# A minibinder against the loops of a Rhodohalobacter DUF1499 protein

A site built largely from loops poses a chemical problem: a binder must cover irregularly placed nonpolar side chains without stranding the backbone groups and charges beside them. The target here, a DUF1499 domain-containing protein from Rhodohalobacter sp., presents two such loops next to a helix bearing arginine and lysine.

Target sequence: MAVYFPLQGSQTSDIPSNPQMHPDIEECPDSPNCIVVSKRFETEADQLYEFLEKAIADLNPHESEADLSELKIKSVFKIPLFGFKDDVLAIVEADGANSVVHIKSSSRVGYSDLGVNRRRVKKIFRKLESYLIVLNNSD

The starting design is a helical minibinder of 80 residues: QLRKLSPAEQKLAAKYKKIMLEAYPLRKSPSFKKVMADVTKEFSKHPDIVFQVLASSTDPRIHEFFFLLIDFGEEQEANQ

Predicted complex (target, then binder):
């Protein structure tokens, strides 16, 4: 069968719009296995970073390194069965009283990631959104 | 990245697709972790054939099953 699998790792309408560039994040090449997205959240940068650490840890990365001084997290995810490695770089910036997270998720090799990087970014954003809902509803 | 499969590889791809489709409805079963361990062991023998099945299929159940495989493997990694 020649029809290609539709879950290619490209930016979509259900993920935040194109990122405001962060100097430590390189643009993606023209490849479906790389995605860079940004999103603003109505919470302080330190709080968003704490949620981000939790969100990424809950995804069971193969390796993860937090740099609190720069509000960065670098992680490696190992794809089961195939053994491919995907790199995640996530950085939080203050935006006044609010914050922005920038996330790059990309595969080290290959062209198609069967939608894995896009799915991972969506899972991270869903977790961040749910943590904020819980925070805002706390007594 | 799709390639032409030999007749033997076509039979194996059909077998693996059948395994995915039979395992998928068990995803809410208490035995699903055992099912996934068995599936992962078998698929580890021919990961290139597994990739061919995933990349060539338009069946949403096959696509969802792939993500279940990823989730299972990541959980196993965390438990090591």

All structures and all changes in binding come from computation, not experiment. Mutations are always in the binder, and each design is made from, and compared with, the best design so far.

## The edge of helix 3 and the face of helix 4

S56R replaces a helix 3 serine that grazes target V3. Predicted affinity is essentially unchanged, and the mutation is not kept. The arginine finds no steady partner, suggesting that this position lies outside the working interface.

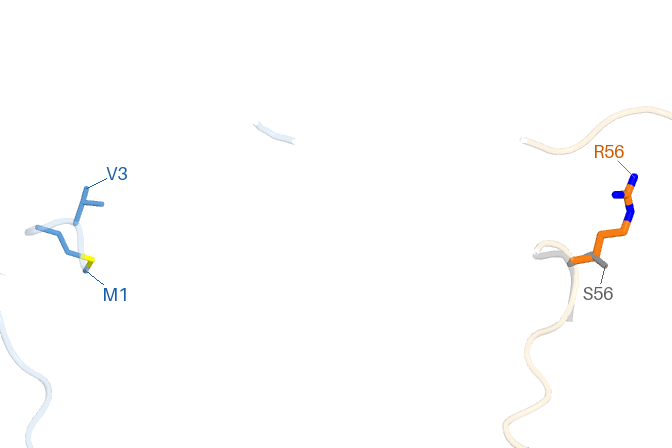
S56R near target M1 and V3, with the old side chain in gray, the new one in orange and target residues in blue. Dashes in these pictures mark polar contacts in a single prediction; the text goes by what most predictions agree on, which may be fewer bonds.

S56D changes the same serine, and the accompanying F67N replaces a helix 4 ring lying against target L7 and R119. The pair underperforms the starting design in silico. D56 has no stable contact, while N67 keeps target R119 but loses L7. The binder shifts, its H63 leaving target P6 and its E74 forming a salt bridge with target K123. Lost aromatic surface may be the cost, although neither mutation is tested alone.

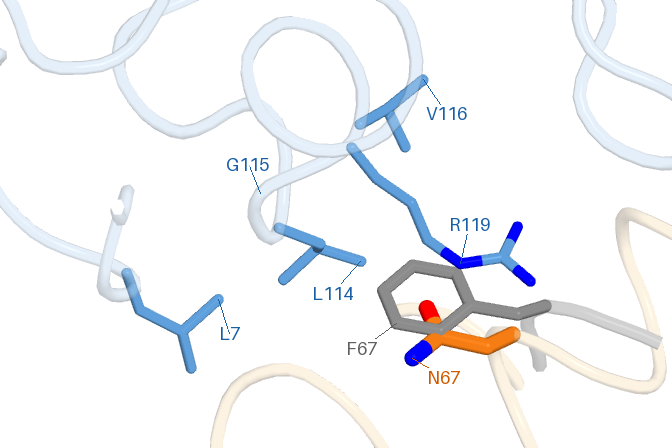
F67N with target L7, L114, G115, V116 and R119.

L69E and E75A alter helix 4 residues that brush target P80 and N60, respectively. Together they are predicted to weaken binding. E69 sits at the fringe of target P80 and L81, A75 has no steady contact, and binder E74 again pairs with target K123. A carboxylate beside a nonpolar loop may cost more than that salt bridge returns.

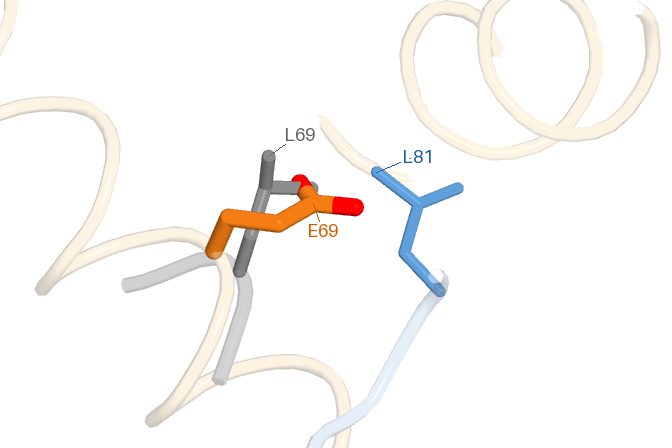
L69E beside target L81.

F66N replaces a ring nestled among target F82, L114 and V116, while D71S removes an aspartate salt-bridged to target R119 and K123. Predicted affinity is far lower. In a shifted pose, N66 meets target L7 and hydrogen-bonds to the backbone of target L114, and S71 scarcely reaches the basic pair. The hydrogen bond apparently cannot offset losing both nonpolar packing and charge pairing.

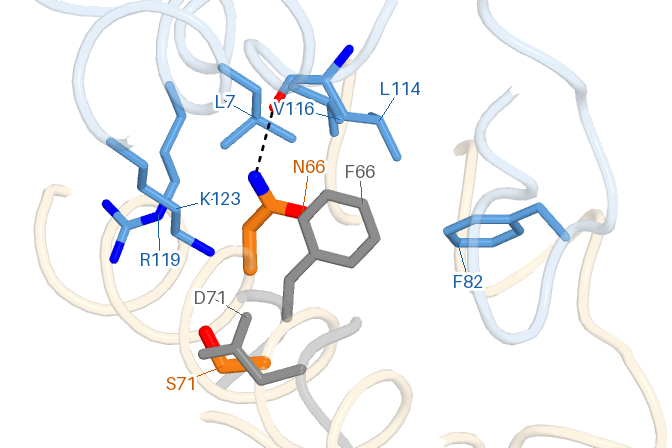
F66N and D71S with target L7, F82, L114, V116, R119 and K123.

G73I adds a side chain where a helix 4 glycine only skims target P80. This design outperforms the start in silico and becomes the best design so far. I73 rests against the proline, and binder P47 gains contact with target L81. The isoleucine probably buries more nonpolar surface and may also steady the helix.

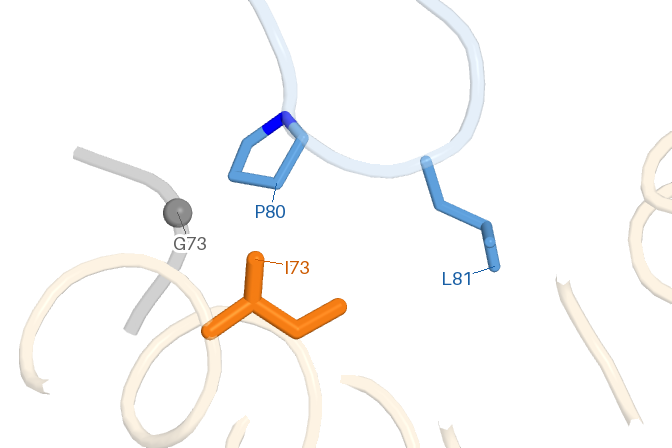
G73I beside target P80 and L81.

## The nonpolar center and its flanks

With I73 in place, Q1M changes the terminal residue touching target G110, and F51H changes a helix 3 ring touching target F82, F84 and L114. The combination is predicted to weaken binding. M1 lies against target Y111, H51 keeps target F82 and L114 but loses F84, and binder P47 leaves target L81. A smaller, more polar ring plausibly suits this greasy patch less well.

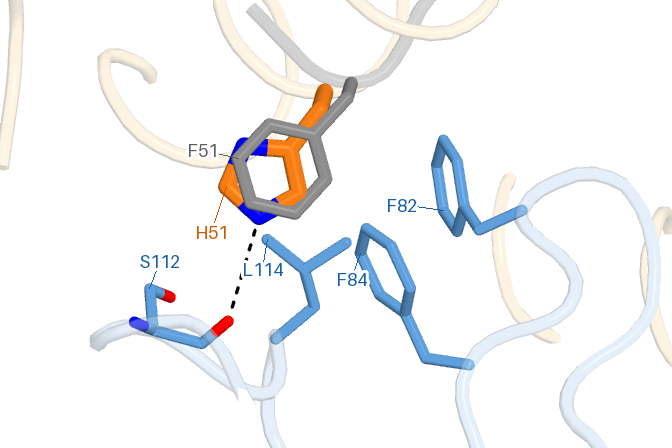
F51H with target F82, F84, S112 and L114.

Q1L again replaces the glutamine at target G110, and F43Y adds a hydroxyl to a helix 2 ring resting on target L81. Predicted affinity stays about level, so neither is retained. L1 contacts target Y111, and Y43 still meets target L81. Tyrosine appears to do the job of phenylalanine here.

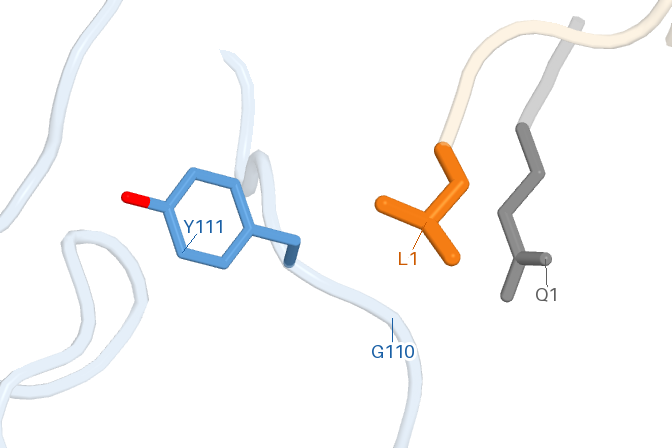
Q1L near target G110 and Y111.

V50A trims a helix 3 valine in contact with target L81 and F82. The design performs comparably in silico, and valine stays. A50 only grazes target F82, which binder P47 also loses, while binder F67 gains target V116. Either the valine contributes little or the repacking compensates.

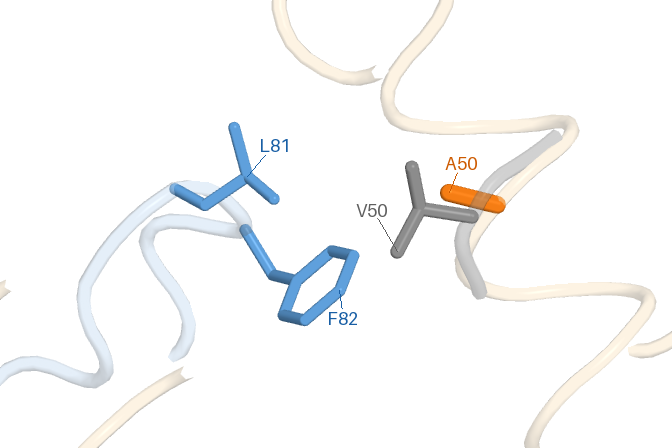
V50A beside target L81 and F82.

F66M and F67Y change adjacent rings, the first touching target F82, L114 and V116, the second now touching target G115 and R119. Predicted affinity is lower. M66 retains only target L114, and binder P47 loses target F82. Y67 keeps target R119 and hydrogen-bonds to the backbone of target L114. A flexible methionine may cover the patch less fully than a broad ring.

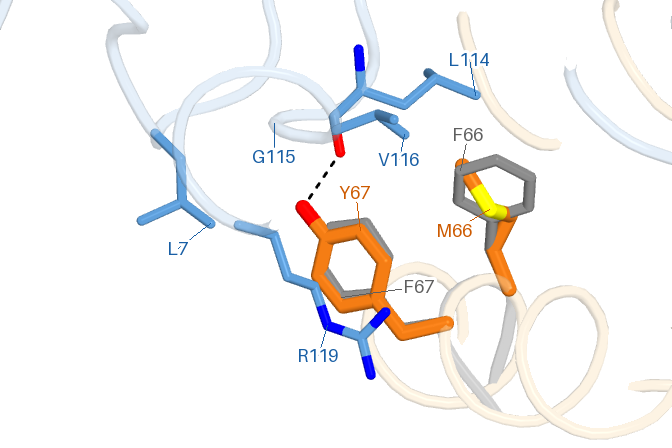
F66M and F67Y with target L7, L114, G115, V116 and R119, with the old binder superimposed on the new pose.

F43K puts a lysine in place of the ring on target L81, and F51L puts a leucine in place of the ring on target F82, F84 and L114. The design underperforms severely in silico. No reliable binding arrangement emerges, so new contacts cannot be assigned. Removing both rings while bringing a charge near a leucine may undermine the nonpolar interface.

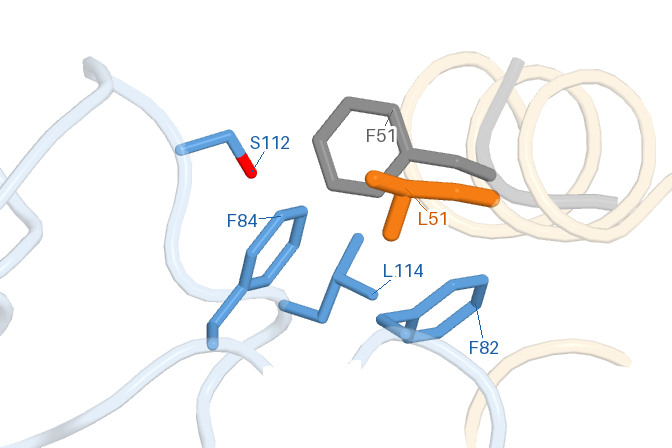
F51L superimposed on the earlier design's pose, with target F82, F84, S112 and L114.

P47I replaces a helix 3 proline lying on target L81 and F82, and F66M again replaces the ring among target F82, L114 and V116. These mutations are predicted to weaken binding greatly. I47 preserves the proline's partners, but M66 once more holds only target L114. Target L81 gains binder I73 while losing binder F43 and V50. Every design lacking F66 has fared worse, which suggests that the ring matters, though each carries a second mutation.

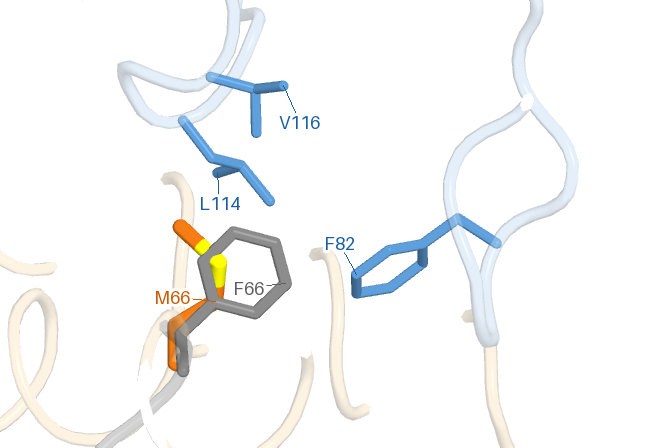
F66M with target F82, L114 and V116.

A55N enlarges a helix 3 alanine at the margin of target L114, while F67Y modifies the ring against target G115 and R119. Predicted affinity hardly moves, and the pair is set aside. N55 hydrogen-bonds to target S112 and leans on target L114, while Y67 bonds to that leucine's backbone and keeps target R119. These hydrogen bonds may merely repay the cost of displacing water.

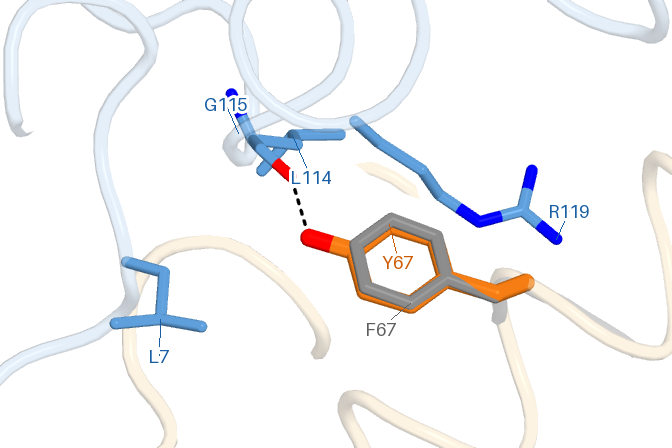
F67Y with target L7, L114, G115 and R119, with the old binder superimposed on the new pose.

F51V shrinks the side chain on target F82, F84 and L114, and L54E replaces a neighboring leucine touching target F82 and L114. Predicted affinity is much lower. The binder cannot be placed with confidence, so contacts offer no explanation. Lost bulk and a charge facing nonpolar residues are both plausible causes.

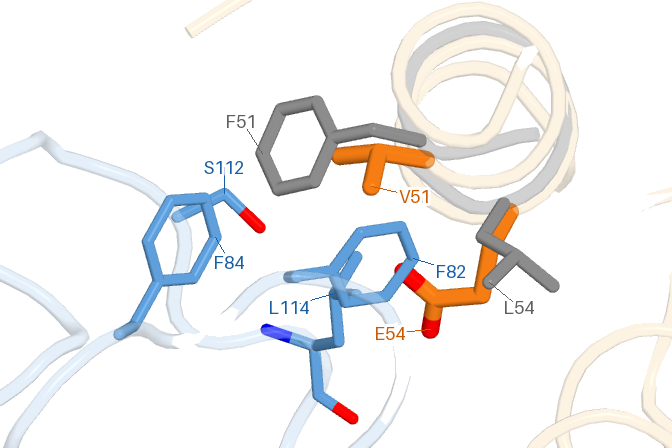
F51V and L54E superimposed on the earlier design's pose, with target F82, F84, S112 and L114.

## The binder's N-terminus and the target loop around L81

Q1T alone replaces the glutamine against target G110. It is predicted to leave binding about the same and is not adopted. T1 makes no lasting contact, implying that the terminal interaction is dispensable.

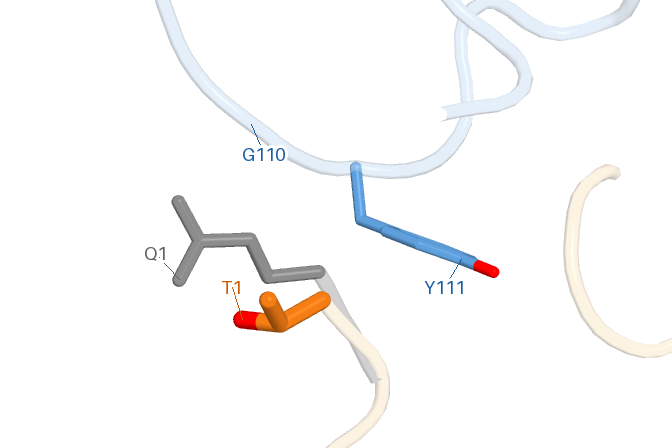
Q1T near target G110 and Y111.

Q1S changes that same glutamine, and P47K replaces the proline on target L81 and F82. The pair is predicted to strengthen binding, and both join I73 in the best design so far. S1 has no steady partner. K47 keeps the proline's contacts and adds a hydrogen bond to the backbone of target L81, although binder F43 and V50 lose that leucine. Lysine may suit the loop by combining a nonpolar stem with a hydrogen-bond donor, which isoleucine's side chain lacks. The neutral result for Q1T points toward P47K without isolating it.

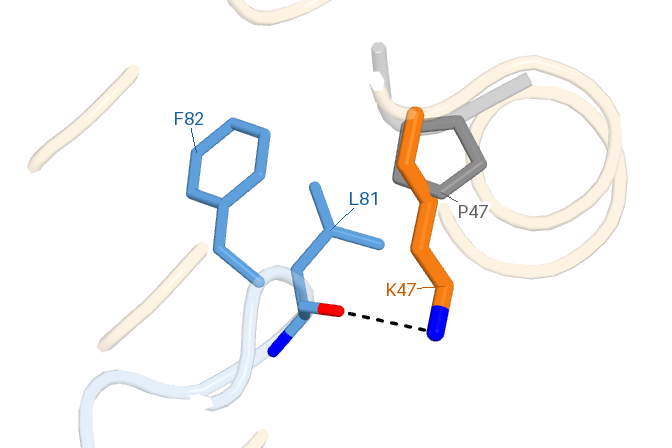
P47K beside target L81 and F82.

F51W enlarges the ring on target F82, F84 and L114, and E74A shortens a helix 4 glutamate lying against target P80. This design outperforms the best design so far in silico, and both mutations are kept. W51 retains the ring's partners, while A74 only brushes the proline. Binder F67 gains target V116, binder K47 loses target F82, and binder L54 loses target L114. The indole may cover the patch more fully, and removing a charge beside the proline may also help, but their contributions are not separated.

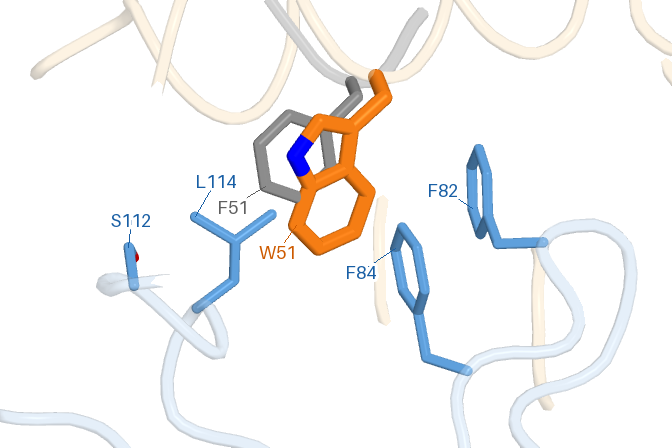
F51W with target F82, F84, S112 and L114.

## The interface as a whole

The best design overall carries Q1S, P47K, F51W, G73I and E74A. Its predicted affinity is far higher than that of the start, and its interface is modelled with confidence.

Final sequence: SLRKLSPAEQKLAAKYKKIMLEAYPLRKSPSFKKVMADVTKEFSKHKDIVWQVLASSTDPRIHEFFFLLIDFIAEQEANQ

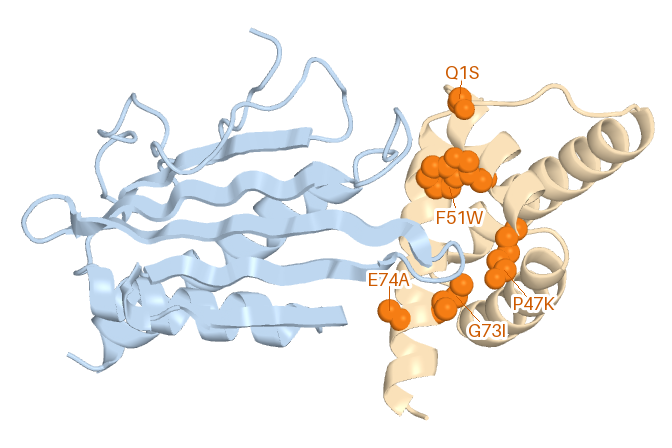
The final complex, with the target in pale blue, the binder in pale orange and side chains that differ from the start as orange spheres.

The predictions favor a binder with large aromatic side chains at its center: tryptophan or phenylalanine at position 51 against target F82, F84 and L114, and phenylalanine at 66 against target F82, L114 and V116. Around these, they favor a nonpolar residue at 54, an aromatic ring at 67 beside target R119, and an aspartate at 71 to pair with that arginine. At target P80 and L81, the favored design keeps I70 and adds isoleucine at 73 and lysine at 47. Of these preferences, only I73 rests on a mutation tested alone.

Binder positions 1, 50 and 56 tolerate the single substitutions tried, and extra hydrogen bonds or salt bridges do not reliably raise predicted affinity. The predictions disfavor designs that make the central rings smaller or more polar, or that place carboxylates against the target's nonpolar loops.